# Fitting an antibody to a charged helical surface

A helical surface rich in lysine and glutamate poses an awkward chemical problem. Its charged groups are comfortable in water, so a binder must compensate for any it buries while finding enough nonpolar surface to grip. The target here, a DUF3718 domain-containing protein from Colwelliaceae, presented such a surface to an antibody Fv.

Target sequence: MKVTYYIVFFVFTYTLLPTPSYAFNISKNICEYIAADDKKRLRKLLKQNRLKLRKLFTHISCNADNMLIFAAKRKTNKVGELLVKKLPKEVLKEHLAETESLSPEIATLIKERIK

Starting Fv: VH: QVQLQESGAELVRPGASVKLSCKASGYTFTLYSMNWVKQRPGQGLEWIGNIYLYLDEINYNQKFKDKATLTVDKSSNTAYIQLSSPTSEDSAVYYCTRRGGRLDYWGQGTTLTVSA VL: DIQLTQSPALMSASPGEKVTMTCSASSSVFAVYWYQQKPRSSPKPWIYLTNRLQSGVPARFSGSGSGTSYSLTISSMEAEDAATYYCQQSDDDGTTFGGGTKLELK

The two are predicted to dock like this:
């Protein structure tokens, strides 16, 4: 009881950090759609909430990765293609080397886009 | 281990063309752009231009378009900057720096002194 | 062309003080990058994508901002933090640096 109570209380007090944003609730859905390679649901979620991937990129993390590296690790090519089309060329260039090691297919899309 | 090794300090007369080098090692040279940055004594950083090696694309800051020529030798992983008709305004430290989105590795800098 | 204006150009702080410096862009940019430079040394990457610390950067540093307004903050000044800090952005037109903020130990 004491150990369990301390762990539960400690977790609740630290995880109740000030102001969980509305974007945090949506970020879980975005990450799930990226992991599922569900381009259609991702696009629908973004449209319904008037969100743009390039604006969200610096604020959304999926399992401690940014959205592009997360897609590359999971080899989710449909969502990966959408990310490559919507993100700034500078972001794509910054991640090309790491993406190459994770997903040659997404890295090829980056190379074609930044030509 | 990523390294950018720049050529040694140069002392040149006004008008005498000069070519500085930057030898890269420890990474896949063609996946990153090579950038050149100028810093005059006591001054800030100025981007001169870059080469996107994968694209064979060269981009210049408009200020340096008639001053600097950027080239690479892919066989030796070496980047070059050539400065035409140097004046005292060209006296500076010249850095090469790799960019994969951010300027993550920098050479040690080459000091160019242009004096009569 | 995007211009980056850093403020202040020069500042001093005692150990333990909170330090904040700013980087203002002439038009909206995607993100800002910060570099630390000490005398006779090359610049070092410090903060990338506005708010992410480069590996090895102490946790007392943070970055924030969006649009045209960005900042670098040191929660508690240390002697080793005395340096010049440059902000930078890149877009399809090229790369721009701010003029720098020189931070001195008081």

All structures and outcomes below came from computational prediction, not from experiments. Residues are numbered sequentially along each chain, without an antibody numbering scheme. The starting Fv, which had no reliably modelled pose, served as the first lead.

## 1. Light-chain p.Phe30Tyr and p.Arg52Phe

This pair was predicted to boost binding greatly, and the mutant became the current lead. A defined pose emerged, with light-chain Tyr30 in CDR-L1 against target Arg54, Phe57, Thr58, Pro88 and Val91, hydrogen-bonding to the Arg54 backbone. Light-chain Phe52 in CDR-L2 rested on target Thr58, Ser61 and Asn66. A new hydroxyl and a ring in place of a flexible cation could both have helped.

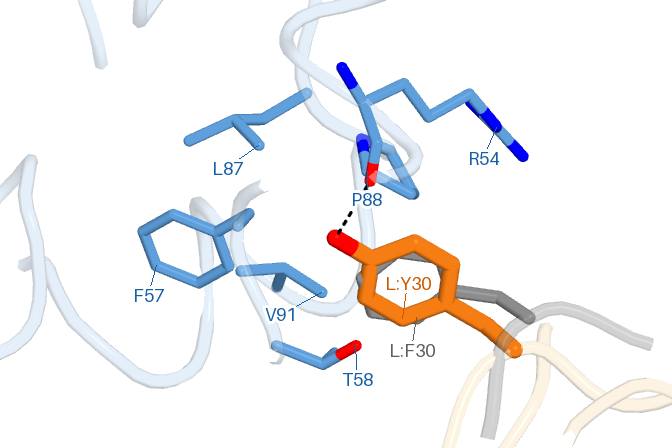
Light-chain p.Phe30Tyr near target Arg54, Phe57 and Val91, with the old side chain gray, the new one orange and target residues blue. Only one of the repeated predictions is pictured each time, with dashes for its possible hydrogen bonds; the description keeps to bonds found in a majority of the models.

## 2. Heavy-chain p.Tyr52Met and p.Arg99Thr

Predicted affinity decreased sharply, and the model no longer settled on a pose. In the current lead, heavy-chain Tyr52 in CDR-H2 lay against target Lys93, while heavy-chain Arg99 in CDR-H3 formed a salt bridge with target Glu94. Methionine lacks a flat ring and threonine cannot supply the charge, so either substitution could have been responsible.

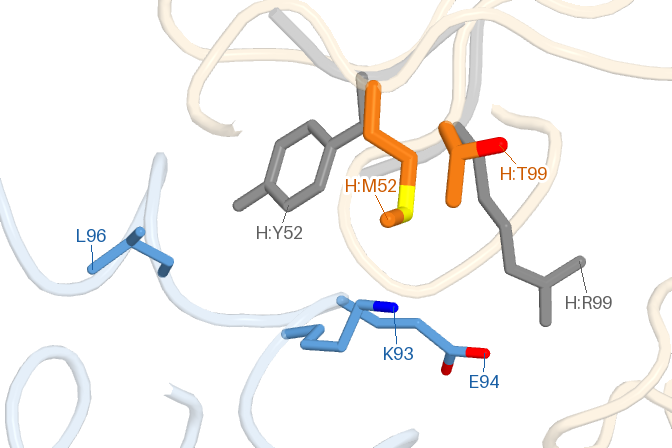
Heavy-chain p.Tyr52Met and p.Arg99Thr laid onto the earlier pose, near target Lys93 and Glu94.

## 3. Heavy-chain p.Tyr32Trp and p.Tyr52Asp

These substitutions were predicted to diminish binding severely, leaving no dependable pose. Heavy-chain Tyr32 in CDR-H1 had touched target Ala97, where tryptophan may have been too bulky. Aspartate might seem a natural partner for target Lys93, but it gave up the broad face that tyrosine had offered the lysine.

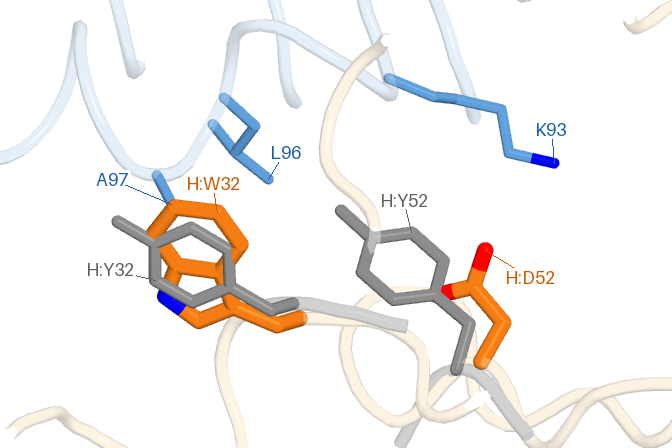
Heavy-chain p.Tyr32Trp and p.Tyr52Asp overlaid on the earlier pose beside target Lys93 and Ala97.

## 4. Heavy-chain p.Tyr54Phe and light-chain p.Phe52Gly

Predicted affinity increased, and this mutant became the current lead. Heavy-chain Tyr54 in CDR-H2 had contacted target Leu96 and Lys111, and phenylalanine added Ile114 and Lys115. Shedding the hydroxyl plausibly suited this patch of hydrocarbon side chains and lysine stems. Nearby, heavy-chain Leu31 gained contact with target Leu96, and heavy-chain Leu103 with target Glu98. Light-chain Gly52 lost the ring's contacts, so the gain more likely came from the heavy chain.

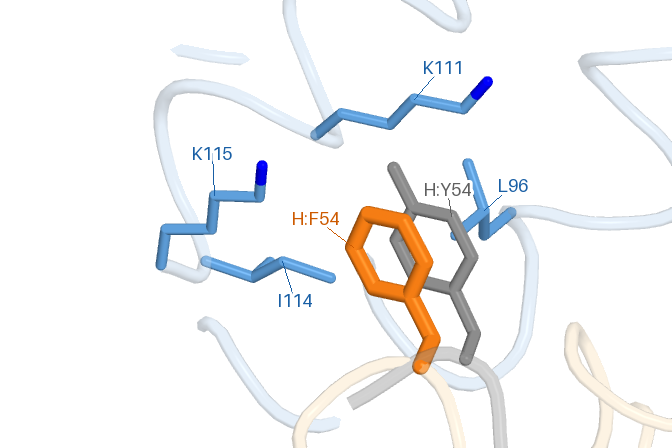
Heavy-chain p.Tyr54Phe among target Leu96, Lys111, Ile114 and Lys115.

## 5. Heavy-chain p.Leu55Ile and p.Arg102Ile

A large decrease in predicted affinity followed, although a pose survived. Heavy-chain Leu55 in CDR-H2 had touched target Lys93, Ile114 and Lys115, whereas isoleucine, which branches closer to the backbone, kept only Ile114. Heavy-chain Arg102 in CDR-H3 had formed salt bridges with target Asp65 and Glu98, and its replacement made no lasting contact. Removing a positive charge near target Lys73 apparently did not offset these losses.

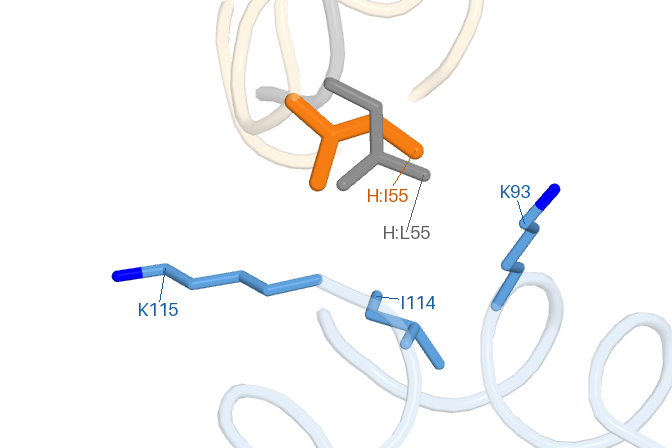
Heavy-chain p.Leu55Ile beside target Lys93, Ile114 and Lys115.

## 6. Heavy-chain p.Phe54Ile and p.Leu55Tyr

This mutant was predicted to diminish binding markedly and could not be placed with confidence. The two original residues had together covered target Lys93, Leu96, Lys111, Ile114 and Lys115. Moving the aromatic ring one position along kept the loop largely hydrophobic, which suggested that shape mattered as well as greasiness.

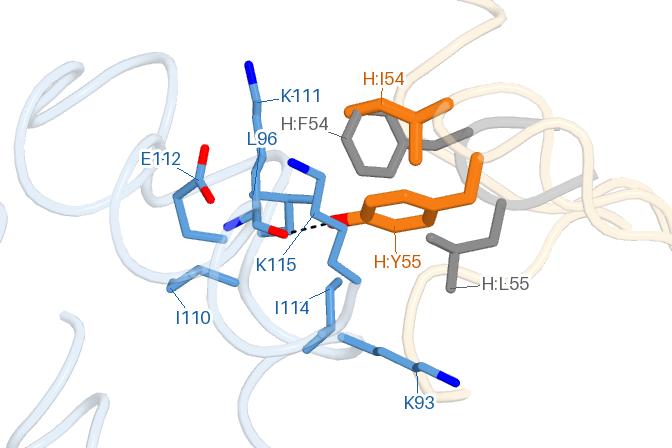
Heavy-chain p.Phe54Ile and p.Leu55Tyr near target Lys93, Leu96, Lys111 and Ile114.

## 7. Heavy-chain p.Tyr52Gln and p.Arg99Trp

Predicted affinity decreased steeply, with no clear pose remaining. Glutamine offered target Lys93 a polar amide in place of a ring. Tryptophan can donate a hydrogen bond, but it is bulky and neutral, and could not reproduce the salt bridge to target Glu94.

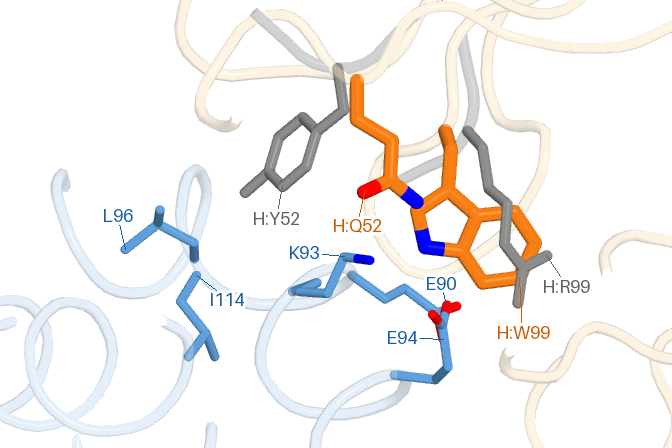
Heavy-chain p.Tyr52Gln and p.Arg99Trp superimposed on the earlier pose, with target Lys93 and Glu94.

## 8. Heavy-chain p.Gly100Ser and light-chain p.Tyr30Leu

Together these were predicted to diminish binding greatly, and the pose became uncertain. Leucine could neither make light-chain Tyr30's hydrogen bond to the target Arg54 backbone nor match its ring against Thr58, Pro88 and Val91. Heavy-chain Gly100 had only grazed target Glu94, so contacts said little about the serine, though it might have restricted CDR-H3.

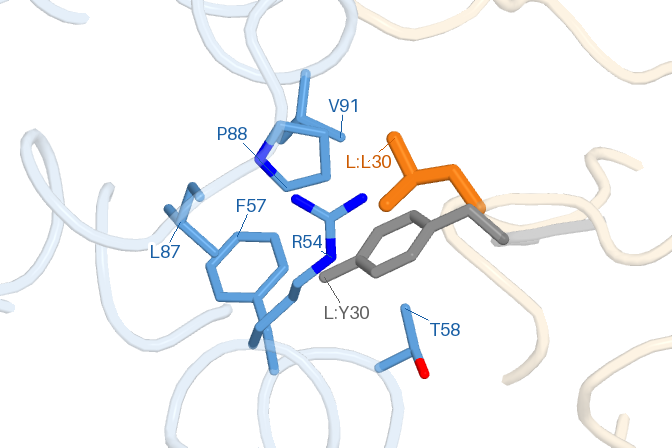
Light-chain p.Tyr30Leu laid onto the earlier pose among target Arg54, Thr58, Pro88 and Val91.

## 9. Heavy-chain p.Tyr32Thr and p.Arg102Asn

The result was a large decrease in predicted affinity and no settled pose. Threonine may have been too short to cover target Ala97 as tyrosine had. Asparagine stayed polar but lacked the reach and charge with which arginine had engaged target Asp65 and Glu98.

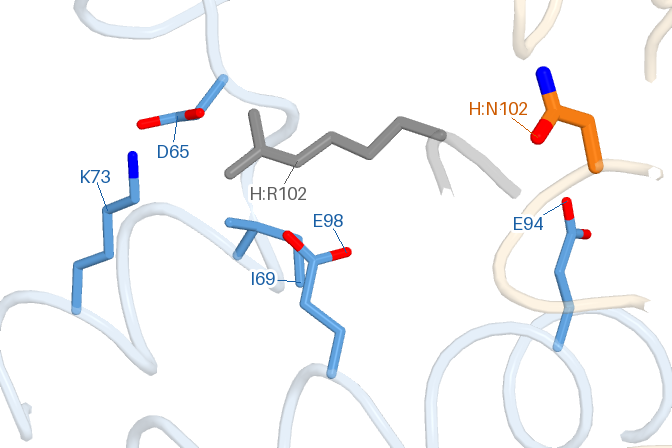
Heavy-chain p.Arg102Asn overlaid on the earlier pose near target Asp65, Lys73 and Glu98.

## 10. Heavy-chain p.Leu31Asn and light-chain p.Leu49Asn

Swapping both leucines was predicted to diminish binding severely, and no reliable pose was found. Heavy-chain Leu31 in CDR-H1 had nestled against target Leu96, Ala97 and Glu100, and light-chain Leu49 in CDR-L2 against target Phe57. Asparagine is similar in size, but its amide is costly to bury without hydrogen-bond partners, a likely problem at either site.

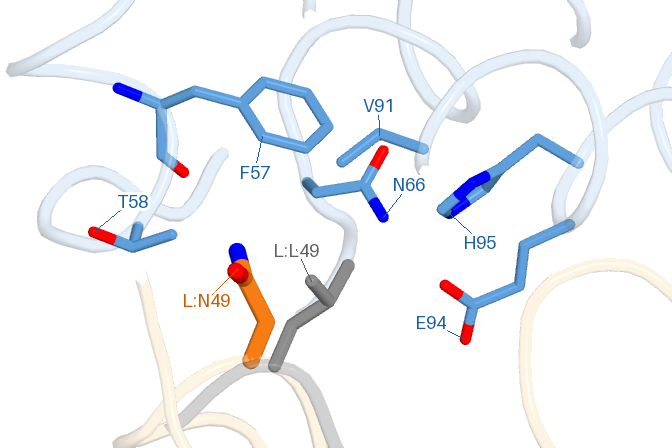
Light-chain p.Leu49Asn placed on the earlier pose beside target Phe57.

## 11. Heavy-chain p.Phe54Met and p.Arg102Ala

Predicted affinity decreased heavily, leaving the Fv without a convincing placement. Flexible methionine may have fitted between target Leu96 and Ile114 less well than a rigid ring. Alanine also removed the charge facing target Asp65 and Glu98, so the two effects could not be separated.

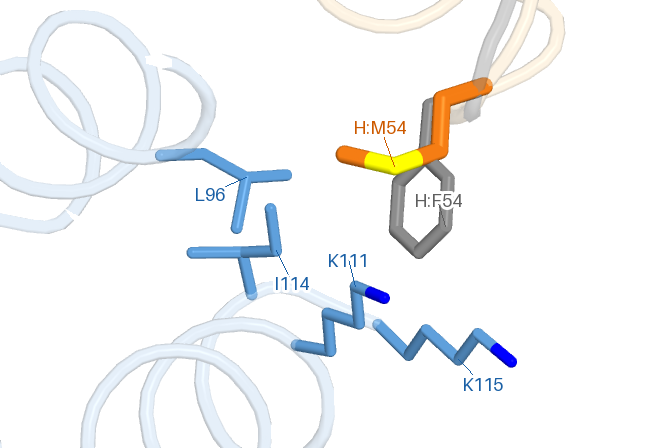
Heavy-chain p.Phe54Met superimposed on the earlier pose, with target Leu96, Lys111 and Ile114.

## 12. Heavy-chain p.Phe54Leu and p.Gly100Thr

This combination was predicted to diminish binding sharply, with no trustworthy pose. Leucine, like isoleucine and methionine before it, offered no aromatic face to the patch around target Leu96. Threonine added a branched side chain close to target Glu94, where the loop may have needed glycine's compactness or flexibility.

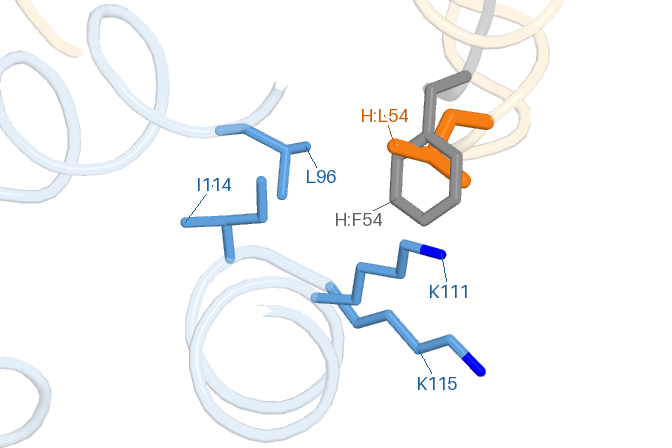
Heavy-chain p.Phe54Leu near target Leu96, Lys111, Ile114 and Lys115.

## 13. Heavy-chain p.Arg102Asn and light-chain p.Tyr30Phe

Predicted affinity decreased greatly, and the pose was no longer well defined. Phenylalanine retained the ring but lacked the hydroxyl for bonding to the target Arg54 backbone. Because the heavy-chain salt bridges to target Asp65 and Glu98 were removed too, this mutant could not establish that hydroxyl's value.

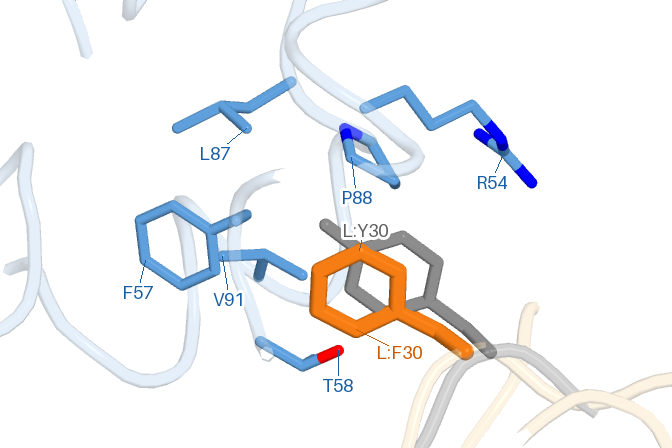
Light-chain p.Tyr30Phe beside target Arg54, Thr58, Pro88 and Val91.

## 14. Heavy-chain p.Tyr32Lys and p.Tyr52Ile

Replacing both tyrosines was predicted to diminish binding severely and left the placement unresolved. Lysine brought a charge to the nonpolar contact with target Ala97, with no evident benefit from nearby Glu98. Isoleucine kept hydrocarbon beside target Lys93, but perhaps lacked the ring's breadth.

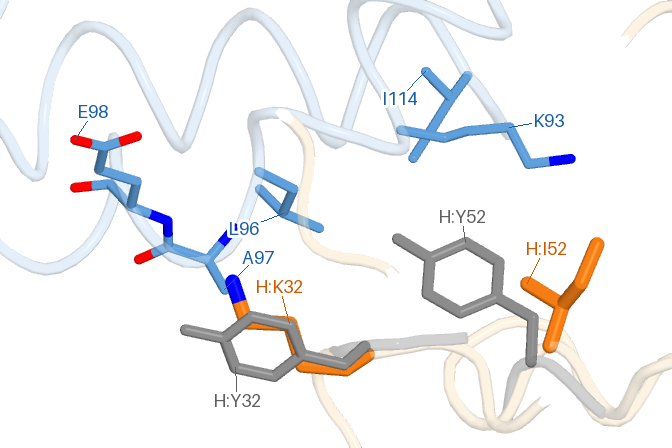
Heavy-chain p.Tyr32Lys and p.Tyr52Ile laid onto the earlier pose near target Lys93, Ala97 and Glu98.

## 15. Light-chain p.Asn51Ser and p.Gly52Phe

These CDR-L2 substitutions were predicted to boost binding greatly, and both were carried forward. Serine preserved asparagine's hydrogen bond to the target Thr58 backbone with a smaller side chain. Where glycine had made no steady contact, phenylalanine lay across target Thr58, Ile60, Ser61 and Asn66. The restored ring was the more obvious explanation, although serine may have helped it fit.

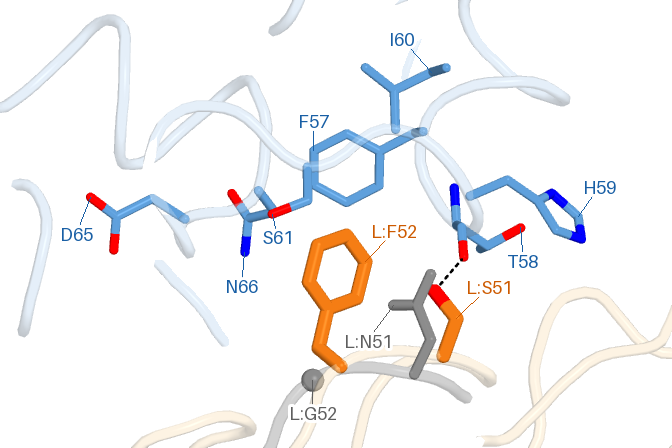
Light-chain p.Asn51Ser and p.Gly52Phe near target Thr58, Ile60, Ser61 and Asn66.

## What the predictions favored

Mutant 15 was the best design overall, with a confidently modelled interface and far higher predicted affinity than the start. It carried heavy-chain p.Tyr54Phe and light-chain p.Phe30Tyr, p.Asn51Ser and p.Arg52Phe.

Final Fv: VH: QVQLQESGAELVRPGASVKLSCKASGYTFTLYSMNWVKQRPGQGLEWIGNIYLFLDEINYNQKFKDKATLTVDKSSNTAYIQLSSPTSEDSAVYYCTRRGGRLDYWGQGTTLTVSA VL: DIQLTQSPALMSASPGEKVTMTCSASSSVYAVYWYQQKPRSSPKPWIYLTSFLQSGVPARFSGSGSGTSYSLTISSMEAEDAATYYCQQSDDDGTTFGGGTKLELK

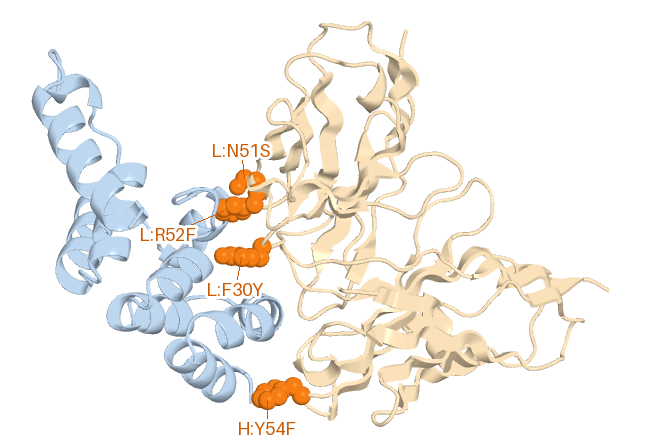
The final complex, with the target pale blue, the Fv pale orange and side chains that differ from the start as orange spheres.

Substitutions always came in pairs, so preferences at single positions remained inferences. On the light chain, the predictions favored tyrosine at 30 and a small polar residue at 51, bonding to the target backbone at Arg54 and Thr58 respectively. They also favored leucine at 49 against target Phe57 and phenylalanine at 52 over the target's Ile60–Asn66 loop.

On the heavy chain, they favored Phe54 and Leu55 around target Ile114, Leu31 and Tyr32 over target Ala97, and Tyr52 against target Lys93. Complementary charges completed the interface, with heavy-chain Glu57, Arg99 and Arg102 pairing with target Lys93, Glu94 and Glu98 respectively.

The changes to avoid, by these predictions, were neutralizing those arginines, putting polar residues on the leucine contacts, enlarging heavy-chain Gly100, and trading the contacting rings for aliphatic or polar side chains.